The binder covered a face of β-strands and bordering loops on a PilZ domain protein from Clostridium, a surface that mixes hydrophobic side chains with polar and basic ones. The binder was a nanobody, numbered here sequentially along its chain and not by an antibody scheme. All structures and changes in binding were computed, and none was measured.

Target sequence: MLKNIYKKGQYIYITPEKRHGERASFNLDIHYPRINDESLYEKYKSNKALMKGINISSTGISLLSKVPVKLGDFISFSMRIGNYPSFWCLCEAKWINHMNEHYLVGCEFFSLTMEQINIIKDYVKKSIQIPISDG

Starting nanobody: QVQLQESGGGLVQPGGSLRLSCAASGRISSLSLRSWFRQAPGKEREFVAVAIWATGSTFYADSVQGRFTVSRDDAKNTVYLQMNSLKPEDTAVYYCAIIRVTARGASFDYWGQGTQVTVSS

Predicted starting complex, target first:
């Protein structure tokens, strides 16, 4: 994550994290992702999920991926949240951690409609209170 | 602060099975991934498997897909790695870890001490 440090004023540039909103665990199997609008079908030719959505907010989604992703790649796929109709989703890879031949990717959504944002916010609100065992 | 304790390692013949456990103490975020890594002698630590804590969804390295299964027992705050059809190449110290995933990145700060798995005739 990058900060623009401006120290002459009373305000410091706010990091992107303050703009991301609440985030919740999420499970989405992604079988037909496109990277930079290119199909991966010919290269991978699999009926298994190539990526998995693992958490989501109104601004972005984190993915586990079996296929390589580079910073700035545009990833598109069919989003499904609960019983709402699916919609085509576009996002941009903002950070990547490598796990050998696998990739943990943080993405920001591109141009969601207000209705799509509200669907995600509703899901997150209902899901955010997951109990955690105390030690 | 989270503490992790692996158990269940041992010596097993090729084709055999073992079940590893990772008990956790302390608070674990719902955004955390409960994960397994391994390190063979002279090699770098590598990813094996992960469970997404809140959903129970799993994700596996290709080298173990179909042979290893991650499961959990929320009442015991414990994650398991069931290892079937073990091969000599699976010989390693197995570590559990907590990966915290936020909008800004991933953090790999919590690791167990490791448990040895040896697969040999």
């Amino acid at each position: 994550m990058l900060k623009n440090i401006y120290k002459k004023g009373q305000y410091i540039y706010i990091t992107p994290e303050k703009r991301h909103g609440e985030r919740a665990s999420f499970n989405l199997d992604i079988h037909y992702p496109r990277i930079n609008d290119e199909s991966l079908y010919e290269k991978y030719k699999s009926n298994k999920a190539l990526m998995k959505g693992i958490n989501i907010s109104s601004t972005g989604i984190s993915l586990l991926s079996k296929v390589p992703v580079k910073l700035g790649d545009f990833i598109s796929f069919s989003m499904r949240i609960g019983n709402y109709p699916s919609f085509w989703c576009l996002c941009e890879a903002k950070w990547i951690n490598h796990m050998n031949e696998h990739y943990l990717v943080g993405c920001e959504f591109f141009s969601l409609t207000m209705e799509q944002i509200n669907i995600i916010k509703d899901y997150v609100k209902k899901s955010i209170q997951i109990p955690i065992s105390d030690g | 602060q989270v503490q992790l304790q692996e158990s269940g390692g041992g010596l097993v013949q090729p084709g055999g099975s073992l079940r590893l456990s990772c008990a956790a103490s302390g608070r674990i975020s719902s955004l955390s991934l409960r994960s397994w890594f391994r390190q063979a002698p002279g090699k770098e630590r590598e990813f094996v498997a992960v469970a997404i804590w809140a959903t129970g969804s799993t994700f596996y390295a290709d080298s173990v897909q179909g042979r290893f299964t991650v499961s959990r027992d929320d009442a015991k705050n414990t994650v398991y790695l069931q290892m079937n059809s073990l091969k000599p190449e699976d010989t390693a110290v197995y570590y559990c870890a907590i990966i915290r995933v936020t909008a800004r990145g991933a953090s790999f700060d919590y690791w167990g001490q490791g448990t040895q798995v040896t697969v040999s005739s």

In the starting model, CDR1 lay along target R23 to S25, CDR2 stretched from target S25 to H102, CDR3 rested around target W95, and the framework met target M99 and N100. Every swap below was made in the binder, on the current lead, which was initially this starting sequence.

The first design, R104K/G105I, changed two CDR3 residues that only grazed target W95. Against the target, it was predicted to be a regression from the lead. Both new residues still grazed W95, but the pose shifted and binder T55 lost its packing on target F26. The cost may have come from disturbing the loop, although neither swap was tested alone.

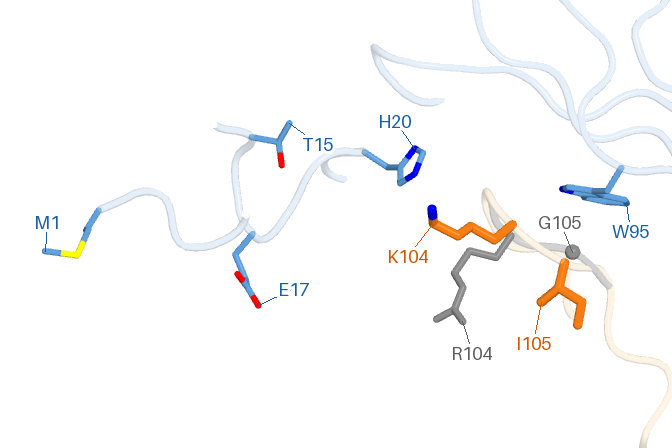
R104K/G105I near target E17, H20 and W95, with old side chains in gray, new ones in orange and target residues in blue. Throughout, dashed lines are the polar contacts of just the one model drawn; the description keeps to bonds found in a majority of the models.

L31Y/R104L replaced the CDR1 leucine that packed against target R23 and A24, along with the arginine at the edge of target W95. The predicted verdict on binding was strongly unfavorable. No reliable pose emerged. Tyrosine may have been too bulky for the leucine's place, but the second swap could equally have been responsible.

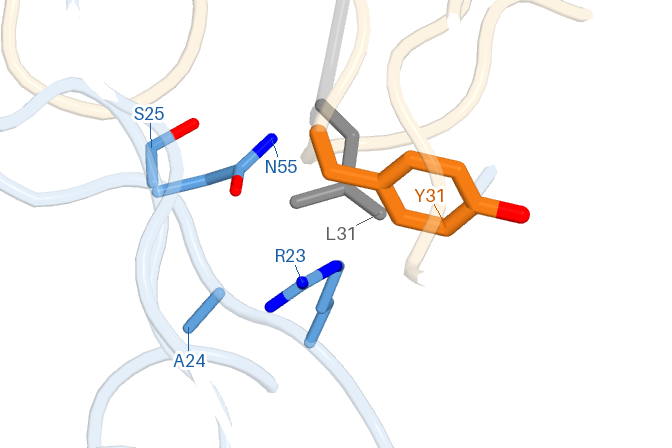
L31Y beside target R23, A24, S25 and N55.

L31K/T102G changed the same leucine together with T102, which lightly touched target E17, R23, S62 and W95. The pair was likely a large setback, and the binder could not be placed with confidence. Lysine would have brought a positive charge close to target R23, while glycine may have loosened CDR3.

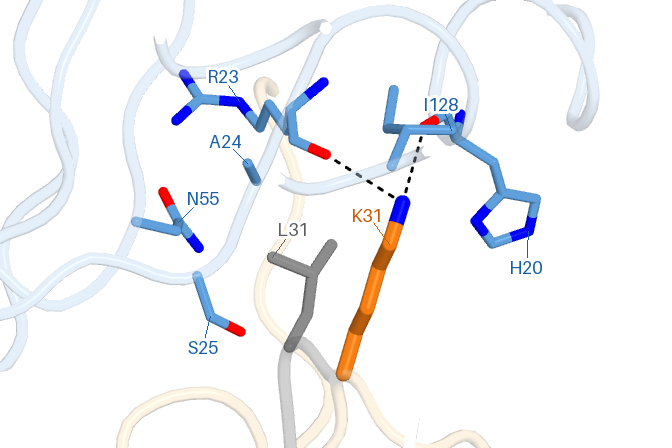
L31K among target H20, R23, A24, S25 and N55.

I52G/A54V altered CDR2, where I52 packed against the target's I54 and A54 brushed target S25. The model made this an improvement, and it became the current lead. G52 had no steady contact, whereas V54 packed on target S25. The pose shifted, adding backbone hydrogen bonds between binder T58 and target K52 and between binder D62 and target H102. Binder T55 left target S25 and F26, and binder S57 lost its hydrogen bond to target N27. Removing one side chain while enlarging another plausibly let the loop settle differently, so the credit belonged to the pair.

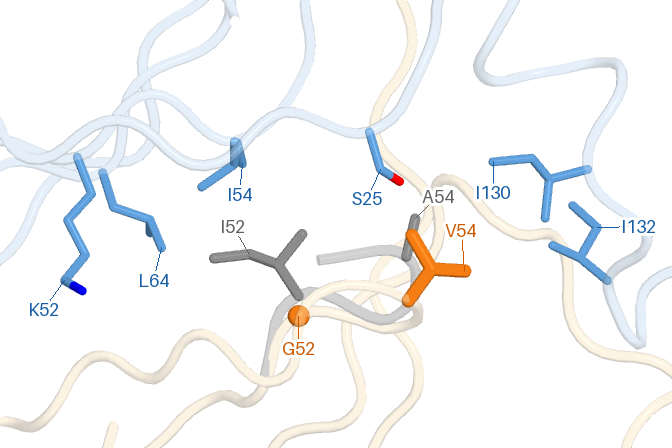
I52G/A54V with target S25, K52, I54 and L64.

R27L removed a CDR1 arginine that packed against D134 and G135 at the target's C-terminus. For this swap, the computed verdict was unfavorable. The leucine only skimmed target Y6, the pose moved, and the bond between binder D62 and target H102 disappeared. A long, positive side chain probably suited the acidic end of the target better than a hydrophobic one.

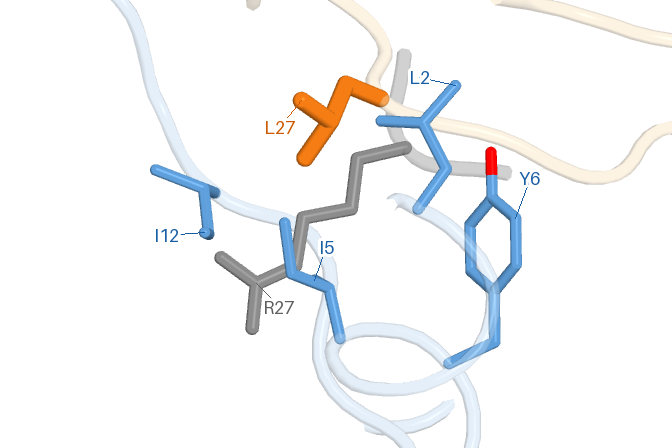
R27L near target L2, I5, Y6 and I12, with the old binder laid onto the new pose.

F59S/R104M changed the CDR2 phenylalanine that packed against target K52, L64, S65, K66 and H102, and the arginine that now lay on target P16. It was predicted to be a severe setback. The model gave no dependable pose. Serine could hardly have filled the space left by the ring, although the methionine may also have contributed.

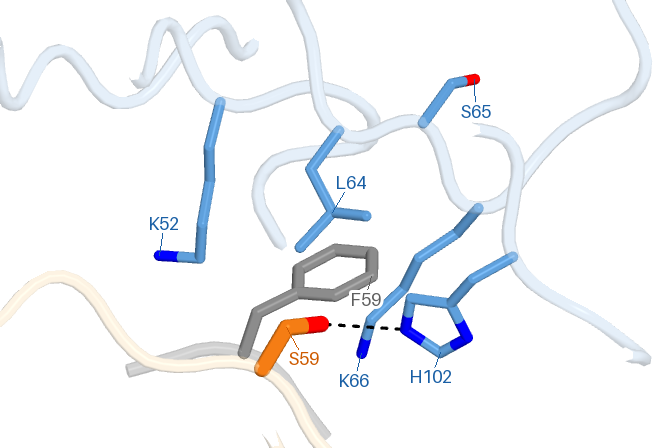
F59S with target K52, L64, S65, K66 and H102.

I28V/F59L shortened an isoleucine that barely reached target S133 and D134, and exchanged the same ring for an aliphatic side chain. Relative to the lead, the prediction was a steep regression. V28 still grazed target D134, but L59 packed only on target L64. Binder F47 gained a backbone hydrogen bond to target N100, while binder D62 lost its bond to target H102. The shrunken contact suggested that hydrophobicity at position 59 was insufficient without the breadth of a ring.

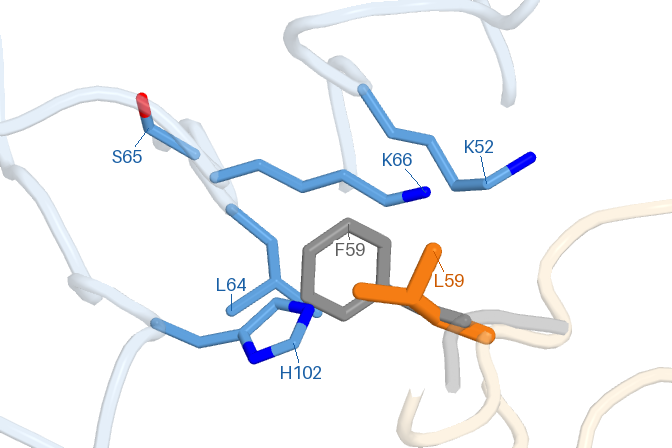
F59L with target K52, L64, S65, K66 and H102.

F59Q/R104L again replaced the ring beside target L64 and the arginine on target P16. The modelled verdict was strongly unfavorable, with no trustworthy placement of the binder. A flexible, polar glutamine was presumably a poor substitute for a flat nonpolar surface, though the accompanying swap again clouded the interpretation.

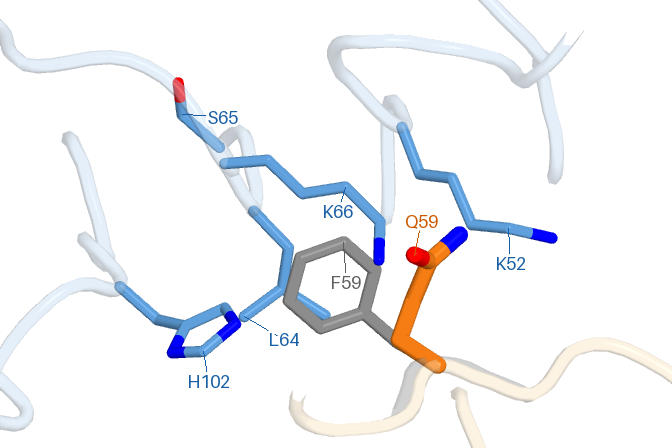
F59Q laid onto the earlier design's pose, with target K52, L64, S65, K66 and H102.

F59N changed only the phenylalanine, with its contacts from target K52 to H102. This was likely a major setback, and once more no pose could be assigned. Here the loss could be attributed to position 59 itself. Asparagine was probably too small and polar to cover target L64 and the hydrocarbon stems of the neighboring lysines.

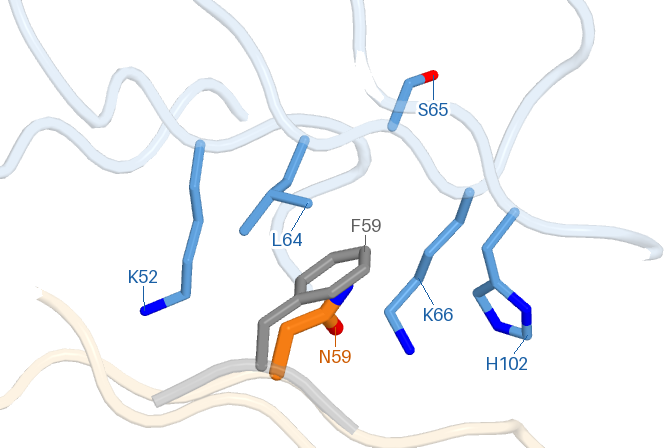
F59N laid onto the earlier design's pose, with target K52, L64, S65, K66 and H102.

I28Y/D109L changed the isoleucine at the fringe of target S133 and D134, and a CDR3 aspartate with no steady target contact. In the computed comparison it fell far behind the lead and yielded no convincing pose. The sparse contacts of the old residues did not explain the result.

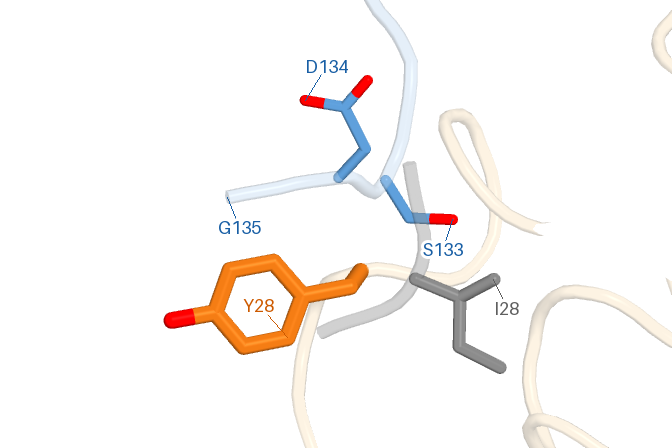
I28Y laid onto the earlier design's pose, near target S133, D134 and G135.

F59W put tryptophan in place of the phenylalanine lying against target K52, L64, S65, K66 and H102. The predicted verdict was favorable, and this design became the current lead. W59 kept those contacts, reached target M51 and formed a hydrogen bond to target H102. Elsewhere, binder F47 gained a backbone bond to target N100, and binder T55 returned to target S25 and F26. Binder S30 and T58 lost their backbone bonds, and binder F37 left target M99. The indole apparently suited the site by offering a wider aromatic face and a hydrogen-bond donor that phenylalanine lacks.

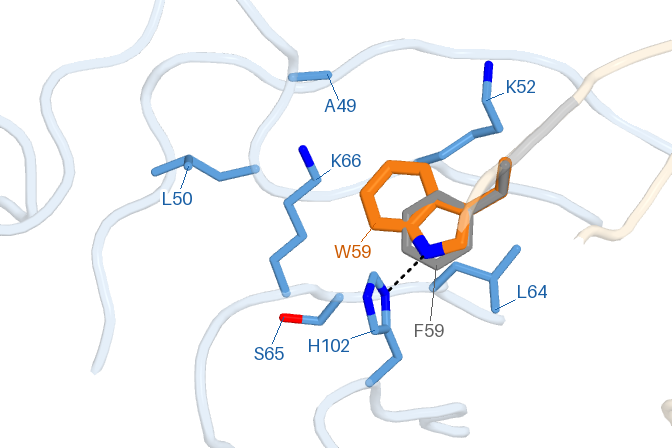
F59W with target A49, L50, K52, L64, S65, K66 and H102.

L33A/G105L trimmed a CDR1 leucine that packed on the target's I54 and enlarged the glycine grazing target W95. It was expected to be a large setback, and the complex could not be modelled confidently. Alanine may have left a hydrophobic gap, or leucine may have crowded a turn in CDR3.

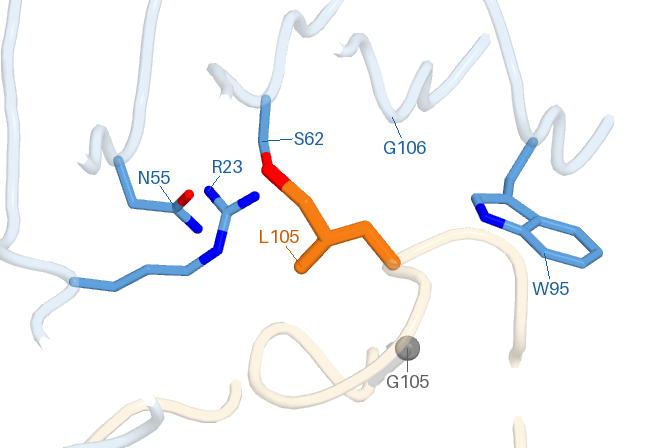
G105L near target R23, N55, S62 and W95.

S30P/A103G changed a serine that just touched target S25 and an alanine with a backbone hydrogen bond to target W95. The prediction showed essentially no change from the lead, which was retained. P30 made a backbone bond to target S25 and packed on target I132, while G103 kept the bond to target W95, as might be expected of a main-chain interaction. The added contacts brought no evident net benefit.

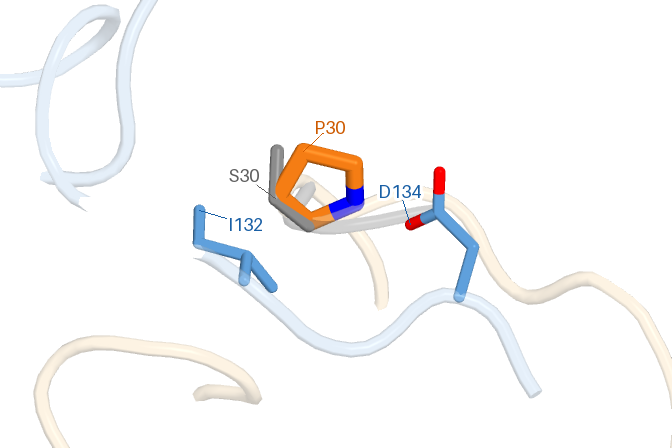
S30P near target I132 and D134.

W59F/R104Y reversed the tryptophan swap, whose contacts included target M51 and the hydrogen bond to target H102, and replaced an arginine lying near the like-charged target R19. The computed verdict was strongly unfavorable. F59 packed only on target L64, K66 and H102. Y104 bonded to the backbone of target P16 and packed on target P16, E17 and H20. Binder S30 and T58 regained their backbone bonds, but binder V101 lost its bond to target N55. The smaller ring probably accounted for part of the loss, which the tyrosine's new contacts did not offset.

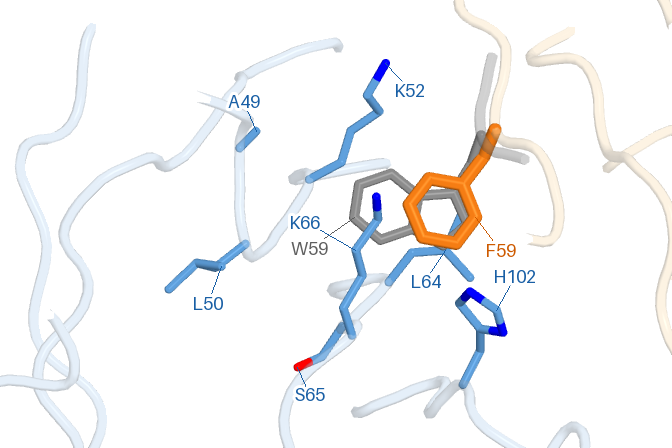
W59F with target A49, L50, K52, L64, S65, K66 and H102.

V54I/F108D lengthened the valine on target S25 and I132 and replaced a CDR3 phenylalanine that packed on target N97 and M99. This was likely an improvement, and it took over as the current lead. Binder I54 spread across target S25, F26 and N27, as binder T55 withdrew from the first two, and D108 made no steady contact. Binder L31 gained packing on target N55, and binder V101 on target L104. The longer side chain may have fitted the strand better, or losing the ring may have let CDR3 settle, but the two effects were not separated.

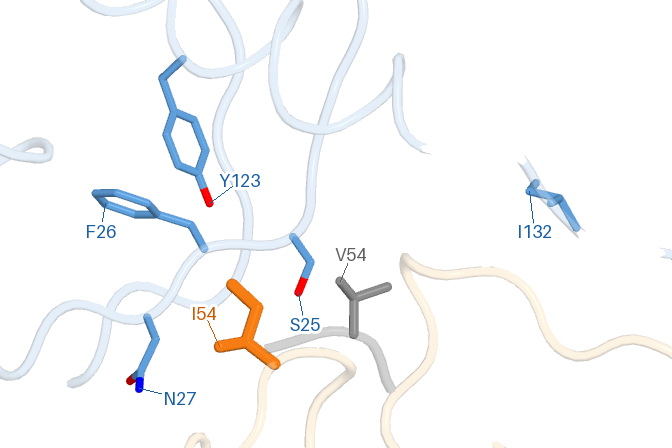
V54I with target S25, F26, N27, Y123 and I132.

G56D/T58S changed two CDR2 residues that lightly touched target K52, the glycine also brushing target N27. The modelled result was about level with the lead, which stayed in place. D56 had no steady contact, and S58 still grazed target K52. Binder D62 gained a hydrogen bond to target H102 but approached the like-charged target E101, and binder I99 packed on target L2. Binder R45, F47 and I54 lost contacts with target N100, H102 and N27, respectively. These gains and losses seemed to cancel.

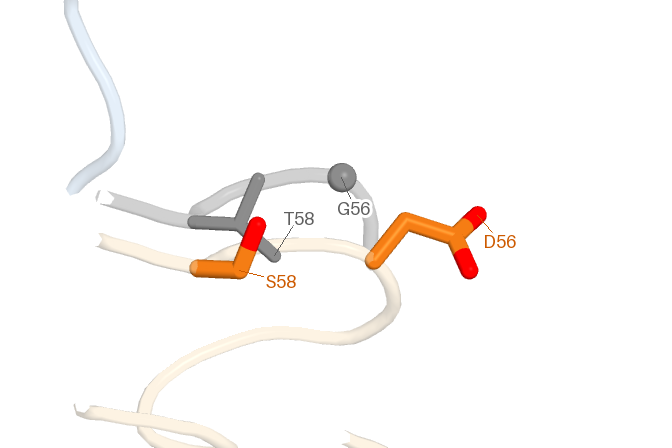
G56D/T58S, with no target residue close enough to be drawn.

T58W/A106Q enlarged both the threonine grazing target K52 and the CDR3 alanine that packed on target W95 and L104. The predicted verdict was strongly unfavorable. Neither new side chain held a steady contact, and the pose shifted. Binder L33 gained packing on target M99 and L104, and binder S30 a backbone bond to target S25. However, binder F47 left target M99, binder S57 left target N27, and binder W59 lost its hydrogen bond to target H102. The added bulk at one or both positions probably pushed the binder out of register.

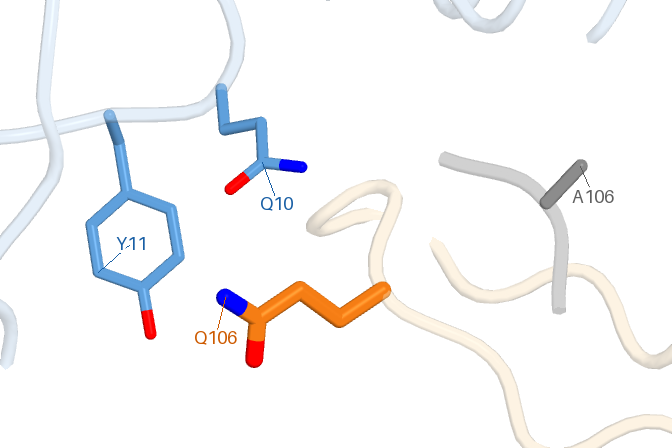
A106Q near target Q10 and Y11, with the old binder laid onto the new pose.

The best design overall was therefore the lead obtained with V54I/F108D, which carried I52G/A54I/F59W/F108D relative to the start. It was predicted to bind far better than the starting nanobody, and its interface was modelled with confidence.

Final nanobody: QVQLQESGGGLVQPGGSLRLSCAASGRISSLSLRSWFRQAPGKEREFVAVAGWITGSTWYADSVQGRFTVSRDDAKNTVYLQMNSLKPEDTAVYYCAIIRVTARGASDDYWGQGTQVTVSS

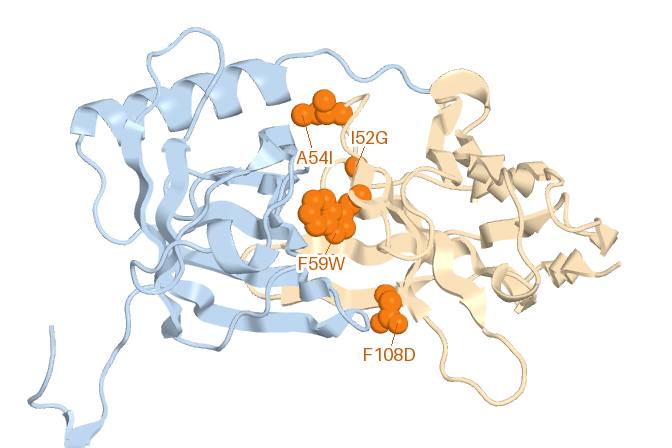
The final complex, with the target in pale blue, the binder in pale orange and the side chains that differ from the start as orange spheres.

For this target, the predictions most clearly favored a large aromatic residue at binder position 59. Tryptophan did best, covering target A49 to K52, L64 to K66 and H102, and hydrogen bonding to the histidine. They also favored a branched hydrophobic residue at binder position 54, against target S25 to N27, in combination with G52 and D108. The rest of the modelled interface relied on compact nonpolar side chains, with binder L31 on target R23, A24 and N55, binder L33 on target I54, and binder V101 and A106 on target W95 and L104. Backbone bonds joined CDR3 to target N55 and W95, while in the framework F47 packed on target M99 and H102, and D62 formed a salt bridge with target K66.

The predictions argued against small, polar or aliphatic residues at binder position 59, and against exchanging binder R27 for leucine. Replacing binder L31, L33 or R104, or adding bulk at binder positions 105 and 106, also accompanied predicted losses, but these swaps were only tried in pairs and remained less certain warnings.